# Antibody Recognition of a Nitrosopumilus Output Domain-Containing Protein: The Effect of Successive Fv Substitutions

The target is an output domain-containing protein from Nitrosopumilus, an archaeon of the unclassified Nitrososphaerota; the sequence shown may be one domain of it.

Target sequence: MVLFNDNEIRKALVTVSVEQVLHDIGTPTYEKVIHQLYQEYHCYLPDCFEHPEYLNKILKQLFGNSYLTIVDSIKNRLKDFSSQKSINDFLVSVSK

The binder is an antibody Fv, with a heavy chain (HC) and a light chain (LC), each numbered sequentially from its first residue.

Starting design: VH: QVQLQESGPGLVAPSQSLSITCTVSGFSVANYSFNWVRQPPGKGLEWLGMIWFDGTTDYNSALKSRLSISKDNSKSQVFLKMNSLHTDDTARYYCARVRDPYFDYWGQGTTLTVSS VL: DIVLTQSPASLSASVGETVTITCRASGNVSIYLAWYQQKQGKSPQLLVYYALLLADGVPSRFSGSGSGTQYSLKINSLQPDDFGSYYCQHASPGSWTFGGGTKLEIK

A model of the two together, with the target as the first chain:
């Protein structure tokens, strides 16, 4: 039997935060991101916790320089948890 | 207010084709992806396939040669077609809206019986 | 493809008891696991997504847990409305799969 660990909770938190930002922009935006993750990387949004570079590339491709606004929204939703190393590492990577 | 409603023929002979329609209300079909799932009587759920918002499709590899999923955004409909029916295809057929990795809204299902 | 094995296939329990249903994956599925409840004669309804988060309107007596290949759904303080079948589900590219189900009968 495997108990929850802090990593799985952090992964779910980051994933839901990104999902909410994308849905707040609009449902077509969310669908484009998850579809492009599937097409290019054969993965889904939670995999961006371990591979934030996937999300960074897709956001740049879809939004150009406006991707930073989306990243800032993600940072804001996670601001109370950004002192945790894995969450900060995600935020640094998705911002590059 | 959000509704998915399946309709189909009910009874079909073996070797014939199935056509089921999922009619969607309360949101735009163009903006979402959809799955088809079936459940034989007294048995579990089996994923059949998916249509992405842009119309591309993925199918259960075991059934791929017999399946076709399509949609009509203007009619708010998603379609399932299955050829070369067997009695083993007897099941309740559901359409469901995708919210990765899960299905957040399901139709009521429509029963197909394959019998001579 | 990922194969999901649920256990037990069925169980009976009394109102007020706590039960645990398990879902074992043939490979690591991370948090890509959901749980559905299907009441008799009804369509499935989402209970848990991302392995551990409750869907809207789901009582807190339900909980999901696990990681890697081992996942569980726990139901505290069973209510009469909880009987039915429970399915775990995993999705990956080309592989949307359900467990075989667990039938929960209330004594």
């Amino acid at each position: 039997m495997v108990l929850f660990n802090d990593n799985e909770i952090r992964k779910a938190l980051v994933t839901v935060s990104v999902e909410q930002v994308l849905h707040d922009i609009g449902t077509p935006t969310y669908e484009k991101v998850i579809h492009q993750l599937y097409q290019e990387y054969h993965c889904y949004l939670p995999d961006c916790f371990e591979h934030p570079e996937y999300l960074n590339k897709i956001l740049k491709q879809l939004f150009g320089n406006s991707y930073l606004t989306i990243v800032d929204s993600i940072k804001n939703r996670l601001k109370d948890f950004s002192s945790q190393k894995s969450i900060n590492d995600f935020l640094v990577s998705v911002s590059k | 207010q959000v509704q998915l409603q399946e309709s189909g023929p009910g009874l079909v002979a073996p070797s014939q084709s199935l056509s089921i329609t999922c009619t969607v209300s309360g949101f735009s079909v163009a903006n979402y992806s959809f799955n088809w799932v079936r459940q034989p009587p007294g048995k579990g759920l089996e994923w059949l396939g998916m249509i992405w918002f842009d119309g591309t499709t993925d199918y259960n590899s075991a059934l791929k040669s017999r399946l076709s999923i399509s949609k009509d955004n203007s009619k708010s409909q998603v379609f399932l077609k299955m050829n070369s029916l067997h009695t083993d295809d007897t099941a309740r057929y559901y359409c469901a809206r995708v919210r990765d990795p899960y299905f957040d809204y399901w139709g009521q299902g429509t029963t197909l019986t394959v019998s001579s | 493809d990922i194969v999901l094995t649920q256990s037990p296939a069925s169980l009976s329990a009394s109102v007020g008891e706590t039960v645990t249903i398990t879902c074992r994956a043939s490979g690591n599925v991370s948090i890509y696991l959901a749980w559905y409840q299907q009441k008799q004669g009804k369509s499935p309804q989402l209970l848990v997504y991302y392995a551990l988060l409750l869907a809207d309107g789901v009582p807190s007596r339900f909980s999901g847990s696990g990681s890697g290949t081992q996942y569980s759904l726990k139901i505290n303080s069973l209510q009469p409305d909880d009987f039915g079948s429970y399915y775990c589900q995993h999705a990956s590219p080309g592989s949307w799969t359900f467990g075989g189900g667990t039938k929960l009968e209330i004594k």

The site is largely helical. In the starting model, HC lies along target residues Thr27 to Tyr38, a polar stretch with acidic Glu31. LC covers Lys11, Ala12, Thr15 and Val16, then reaches Tyr38, Tyr44 and Pro46. Structures and outcomes alike are computed, read from a model's own judgement of the interface, and nothing here is measured. Each mutant is compared with the running best, which at first is the starting design.

1. Here's what LC Leu52→His/Ser92→Asp/Pro93→Tyr does to this binder: it is predicted to lower affinity, and the starting design stays the running best. Leu52, in CDR-L2, packs against the target's Phe4 and Ala12, whereas His52 only grazes Ile9. In CDR-L3, Asp92 gains a hydrogen bond to Tyr44, and Tyr93 keeps Tyr38 and Tyr44 but loses His42. The loss of nonpolar packing at position 52 may contribute, though the three substitutions are not separated.

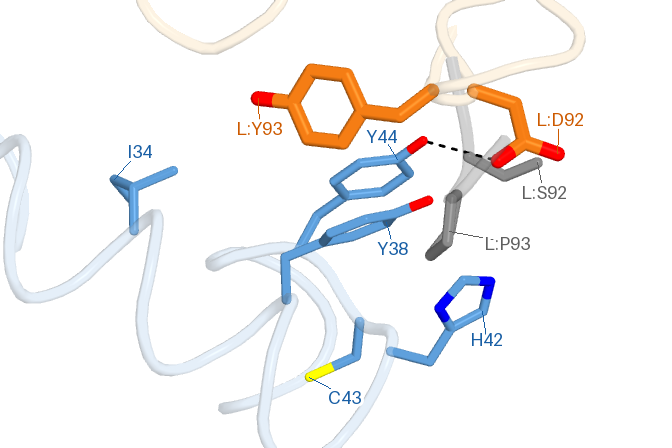
Close-up of LC Pro93→Tyr and Ser92→Asp, with the old side chains in gray, the new ones in orange and target residues Ile34, Tyr38, His42, Cys43 and Tyr44 in blue. Here and below, any dashes link polar atoms that lie close in one sampled model; the description keeps to bonds found in a majority of the models.

2. Introduced into the binder, LC Ser30→Glu/Tyr50→Lys/Leu52→Phe gives a predicted affinity that is severely compromised; the running best is unchanged. Before the change, Ser30 hydrogen-bonds to Lys11, Tyr50 packs on Thr15, Val16 and Pro46, and Leu52 covers Phe4 and Ala12. The model cannot place the mutant reliably, so no new contacts can be read. Exchanging aromatic Tyr50 for a charged lysine plausibly suits this patch poorly, but the blame cannot be assigned.

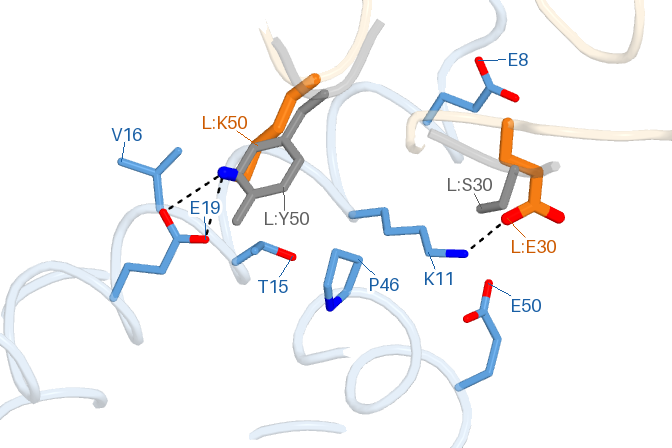
Close-up of LC Tyr50→Lys and Ser30→Glu, with target residues Glu8, Lys11, Thr15, Val16, Glu19, Pro46 and Glu50.

3. Introducing HC Phe53→Tyr/Thr56→Asp with LC Pro93→Gly is predicted to raise binding to the target by a large margin, and this mutant becomes the running best. In CDR-H2, Phe53 packs on Glu31, Lys32 and His35, while Tyr53 packs on Pro28 and Glu31; Asp56 makes no steady contact. In CDR-L3, Gly93 gives up most of proline's packing. The whole pose shifts: LC His90 now hydrogen-bonds to Tyr44, while HC Trp52 leaves Ile34 and Tyr38. The gain may lie in this new seating, and no single substitution can claim it.

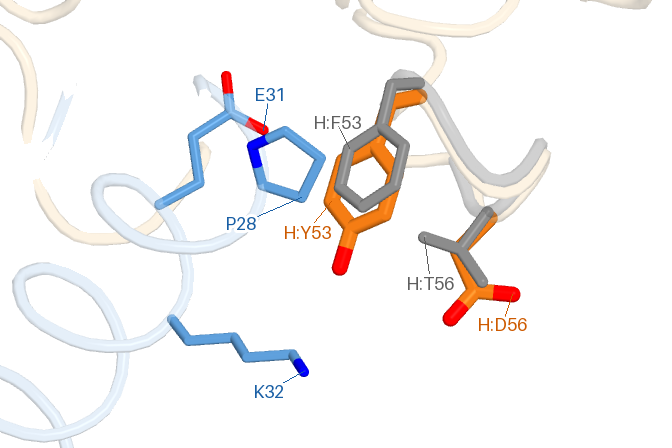
Close-up of HC Phe53→Tyr and Thr56→Asp, with the old binder laid onto the new pose and target residues Pro28, Glu31 and Lys32.

4. Here's what HC Asn31→Asp does to this binder: it is predicted to keep affinity about the same, and the running best is retained. Position 31, in CDR-H1, lies at the margin of the interface. Asparagine and aspartate alike make only slight contact with Thr27 and Pro28, which probably explains why the added negative charge matters little.

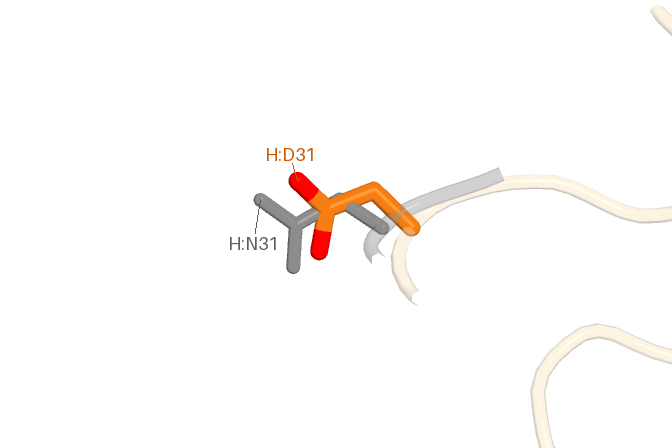
Close-up of HC Asn31→Asp, where no target residue is close enough to be drawn.

5. Introduced into the binder, HC Asn31→Asp with LC Leu52→Phe/Gly93→Pro gives a predicted affinity that is greatly compromised, so the running best stands. Asp31 now packs on Pro28, Phe52 keeps Glu8 but loses Ile9, and Pro93 regains Tyr38, His42 and Tyr44. The pose shifts, and HC Arg99 loses its salt bridge with Glu19 as LC Ser30 loses its hydrogen bond to Asp47. Losing these polar links may be costly. Asp31 alone is neutral in the preceding mutant, which leaves the two LC substitutions, alone or together, as the likelier cause.

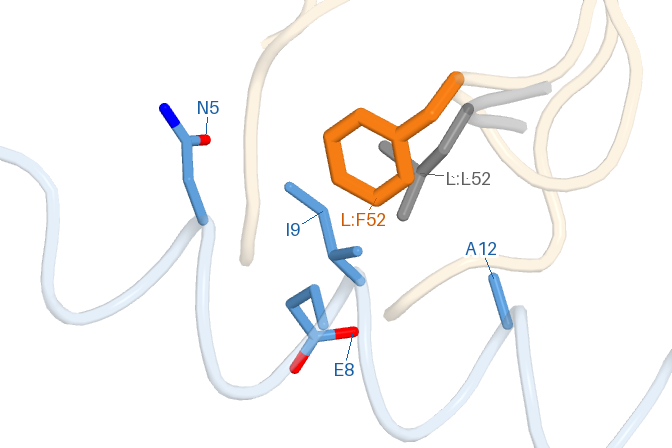
Close-up of LC Leu52→Phe, with target residues Asn5, Glu8, Ile9 and Ala12.

6. Introducing LC Leu52→Phe alone is predicted to lower binding to the target severely; the running best does not change. Leucine and phenylalanine both pack on Glu8 and Ile9, so the contacts do not account for the loss. Phenylalanine is bulkier and may fit less well here, but that remains a guess.

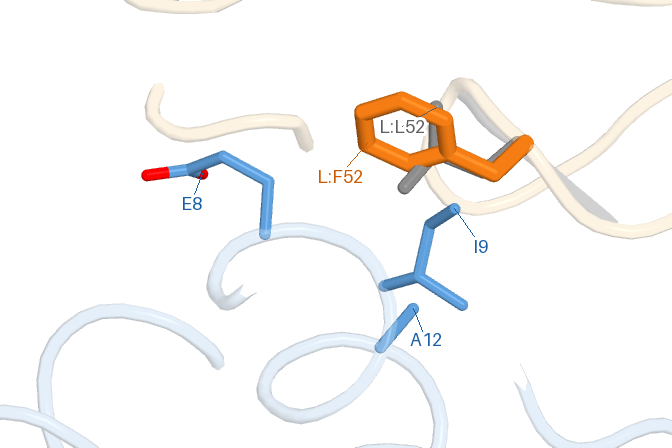
Close-up of LC Leu52→Phe, with target residues Glu8, Ile9 and Ala12.

7. Here's what HC Asn31→Asp/Tyr32→Asn with LC Leu52→Phe does to this binder: it is predicted to lower affinity drastically, and the running best is kept. Asp31 packs on Pro28, and Asn32 trades Tyr32's light touch on Thr27 for one on Glu31. Phe52 holds Glu8 and Ile9 and adds Ala12. The pose shifts, with LC Ser30 losing Asp47 and LC Tyr32 losing Tyr44. Since Phe52 alone is already very damaging, it probably accounts for much of the result; the effect of Asn32 stays unresolved.

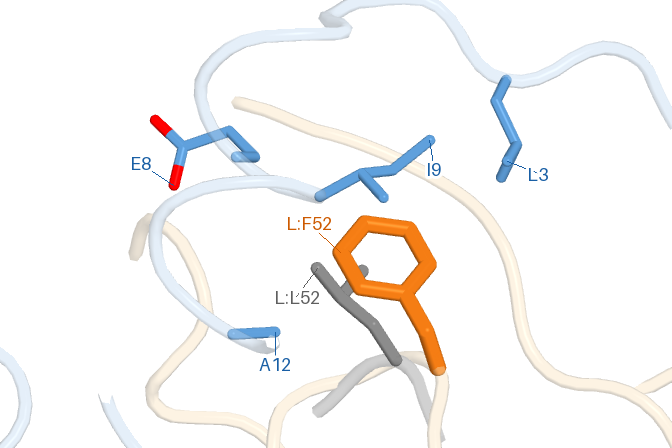
Close-up of LC Leu52→Phe, with target residues Leu3, Glu8, Ile9 and Ala12.

8. Introduced into the binder, LC His90→Ile gives an affinity that is predicted to be conserved, more or less, and the running best is not replaced. His90, in CDR-L3, packs on Tyr44 and hydrogen-bonds to it; Ile90 has no such bond and only skims the same residue. The hydrogen bond therefore seems to add little in this model.

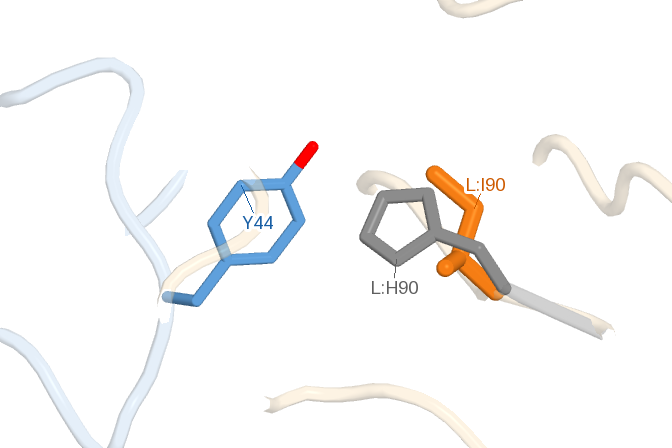
Close-up of LC His90→Ile, with target residue Tyr44.

9. Introducing HC Ser33→Asp is predicted to lower binding to the target by a wide margin, leaving the running best in place. Ser33, in CDR-H1, hydrogen-bonds to the target's Glu31. With aspartate the model finds no dependable pose. Two negative charges close together would be expected to repel, which is a likely reason.

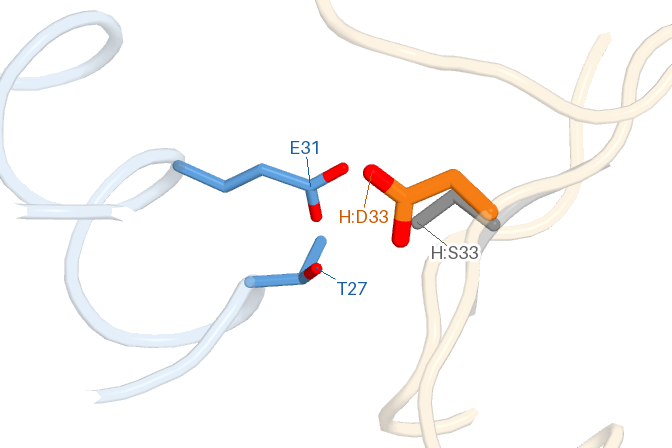
Close-up of HC Ser33→Asp, with the mutant laid onto the earlier design's pose and target residues Thr27 and Glu31.

10. Here's what LC His90→Tyr does to this binder: it is predicted to lower affinity heavily, and the running best remains. Tyr90 makes no steady contact with the target, whereas His90 packs on Tyr44. The pose shifts as well: HC Tyr53 leaves Pro28 for His35, HC Arg99 no longer packs on His23, and LC Ser30 loses Asp47. Isoleucine is tolerated at this position, so the larger size of tyrosine may be what disturbs the loop.

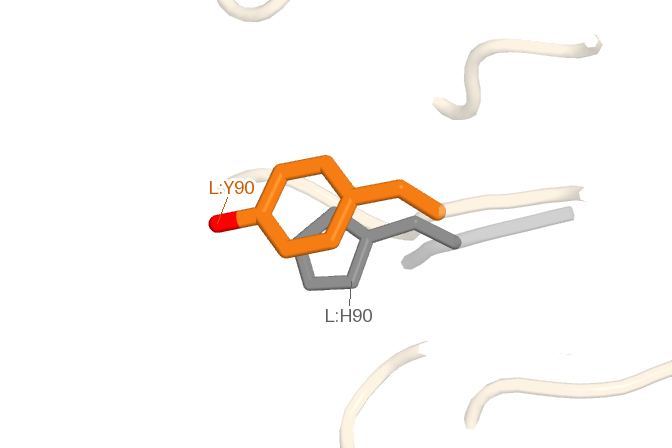
Close-up of LC His90→Tyr, with the old binder laid onto the new pose and no target residue close enough to be drawn.

11. Introduced into the binder, HC Tyr53→Asp gives a predicted affinity that is badly compromised; the running best is unaltered. Tyr53 packs on Pro28 and Glu31, and the mutant has no trustworthy pose. Aspartate removes the aromatic ring and places a negative charge near Glu31, a plausible source of the loss.

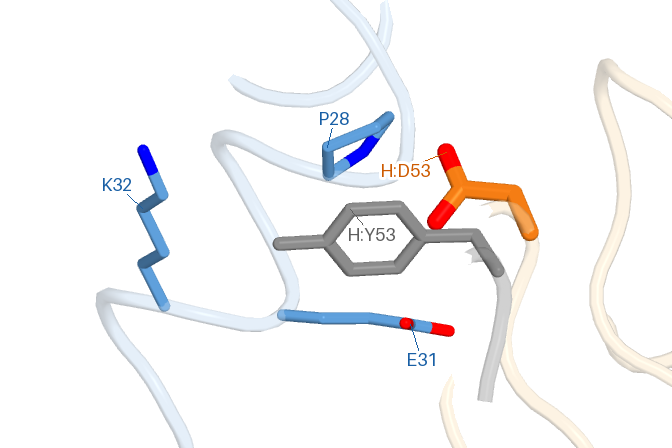
Close-up of HC Tyr53→Asp, with the mutant laid onto the earlier design's pose and target residues Pro28, Glu31 and Lys32.

12. Introducing LC Tyr32→Asn is predicted to lower binding to the target, and the running best holds. Tyr32, in CDR-L1, hydrogen-bonds to the target's Tyr30 and packs on Tyr44 and Pro46. Asn32 keeps only Tyr44, while HC Asn31 picks up packing on Pro28. The missing aromatic surface is a reasonable explanation.

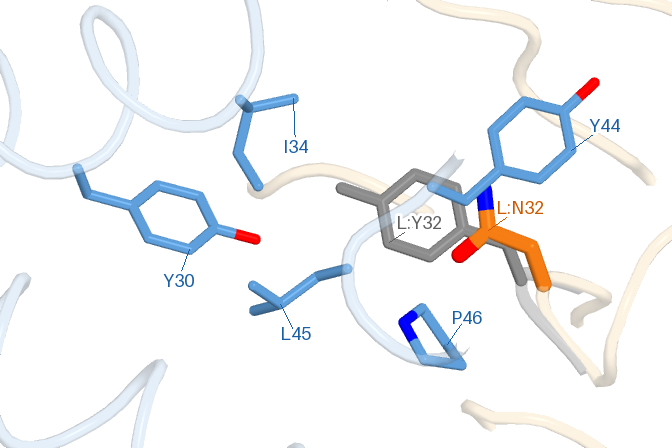
Close-up of LC Tyr32→Asn, with target residues Tyr30, Ile34, Tyr44, Leu45 and Pro46.

13. Here's what LC Tyr32→Trp does to this binder: it is predicted to raise affinity, and the mutant becomes the running best. Trp32 loses the hydrogen bond to Tyr30, yet it keeps Tyr44 and Pro46 and extends its packing to Ile34 and Leu45. The larger aromatic surface on a mostly nonpolar patch probably outweighs the lost bond.

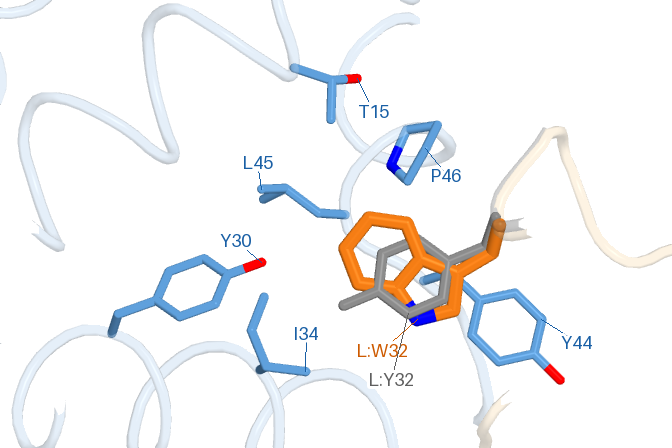
Close-up of LC Tyr32→Trp, with target residues Thr15, Tyr30, Ile34, Tyr44, Leu45 and Pro46.

14. Introduced into the binder, HC Asn31→Asp, now alongside LC Trp32, gives an affinity that is predicted to be conserved, with no real difference from the running best, which stays. Both side chains only brush Thr27 and Pro28, so the peripheral placement again offers a sufficient explanation.

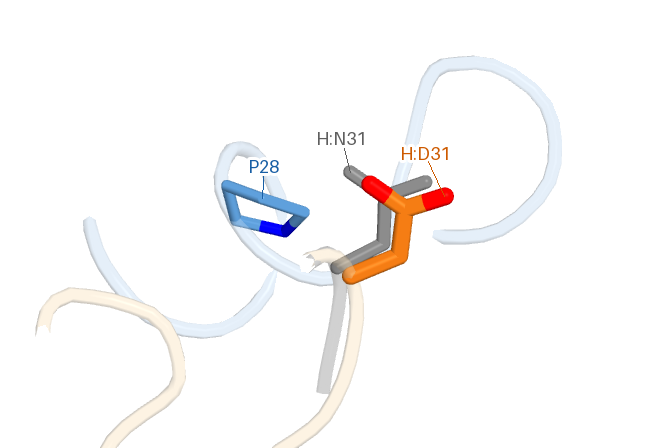
Close-up of HC Asn31→Asp, with target residue Pro28.

15. Introducing LC Gly93→Pro is predicted to lower binding to the target very strongly, and the running best is untouched. Gly93 makes only slight contact with Tyr38, and the model gives no reliable pose for the proline mutant. Glycine is flexible and proline rigid, so this pose may depend on a loop shape that proline does not readily adopt.

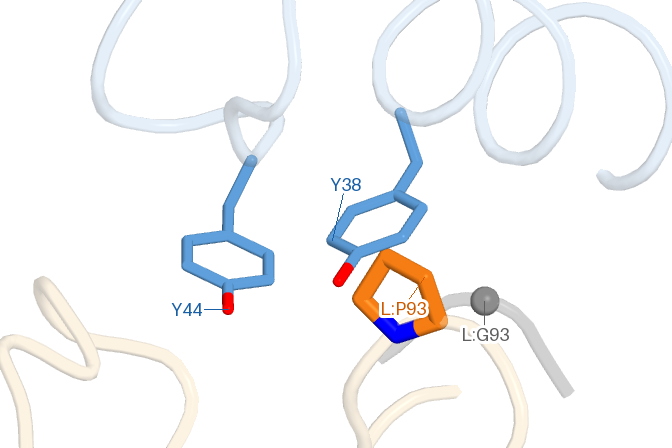
Close-up of LC Gly93→Pro, with the mutant laid onto the earlier design's pose and target residues Tyr38 and Tyr44.

16. Here's what LC Ser30→Ile does to this binder: it is predicted to lower affinity markedly, far below the running best, which is kept. Ser30, in CDR-L1, hydrogen-bonds to Asp47. Isoleucine's nonpolar side chain cannot replace that bond, a likely part of the loss, though the mutant has no dependable pose to examine.

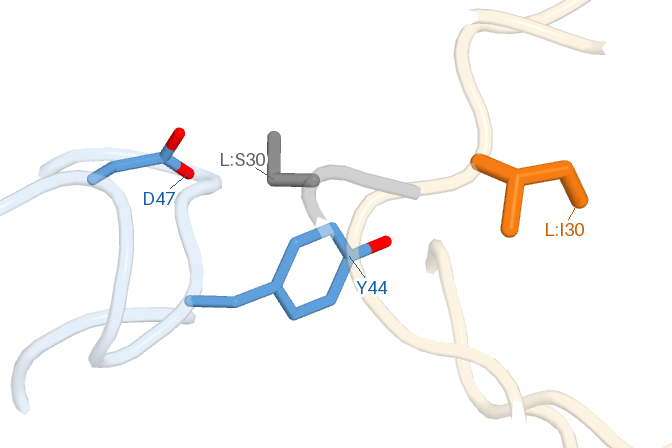
Close-up of LC Ser30→Ile, with the mutant laid onto the earlier design's pose and target residues Tyr44 and Asp47.

17. Introduced into the binder, LC Ser92→Leu gives a predicted affinity that is profoundly compromised, and the running best is not displaced. Serine and leucine both pack on Tyr38 and Tyr44; the one recorded loss is distant, HC Trp52 against Glu31. The local contacts do not explain so large a drop.

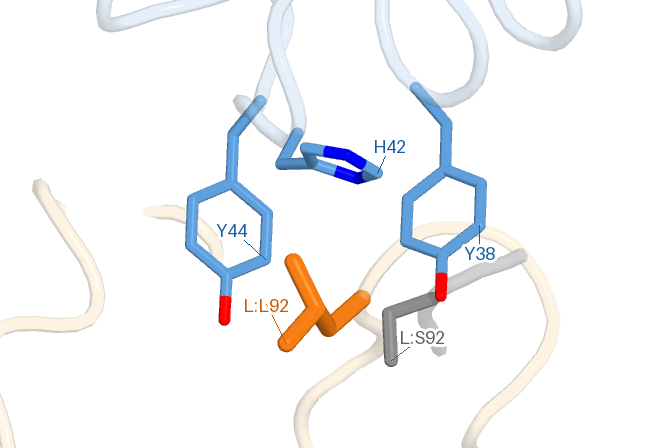
Close-up of LC Ser92→Leu, with target residues Tyr38, His42 and Tyr44.

The overall best is the mutant of paragraph 13, carrying HC Tyr53 and Asp56 with LC Trp32 and Gly93. It is predicted to bind far better than the starting design.

Final design: VH: QVQLQESGPGLVAPSQSLSITCTVSGFSVANYSFNWVRQPPGKGLEWLGMIWYDGDTDYNSALKSRLSISKDNSKSQVFLKMNSLHTDDTARYYCARVRDPYFDYWGQGTTLTVSS VL: DIVLTQSPASLSASVGETVTITCRASGNVSIWLAWYQQKQGKSPQLLVYYALLLADGVPSRFSGSGSGTQYSLKINSLQPDDFGSYYCQHASGGSWTFGGGTKLEIK

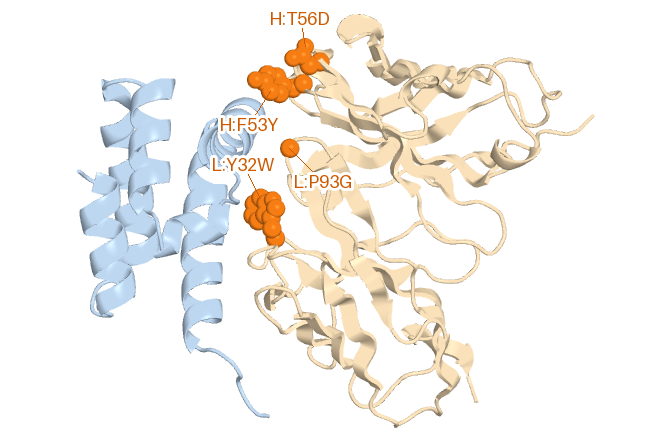
The whole final complex, with the target in pale blue, the binder in pale orange and the side chains that differ from the start as orange spheres.

What the predictions favor is a binder that matches each part of this site in kind. On HC, position 53 favors an aromatic residue over aspartate beside Pro28 and Glu31; tyrosine's advantage over phenylalanine is not isolated. Position 33 favors small, polar serine near Glu31, where an added acid is best avoided. Arg99, opposite Glu19 and His23, suits the acidic partner but is never varied. Position 31 tolerates asparagine or aspartate, and the contribution of Asp56 is unknown.

On LC, position 32 carries the clearest lesson: a broad aromatic side chain suits Ile34, Tyr44, Leu45 and Pro46, with tryptophan favored over tyrosine and tyrosine over asparagine. Position 30 favors serine, which can hydrogen-bond to Asp47, over isoleucine. Position 52 favors leucine against Glu8 and Ile9, and phenylalanine is to be avoided. Position 90 accepts histidine or isoleucine but not tyrosine. Position 92 favors serine over leucine, and position 93 favors glycine over proline in the final pose. Tyr50, packed on Thr15 and Val16, looks worth keeping, though its replacement is tested only in combination.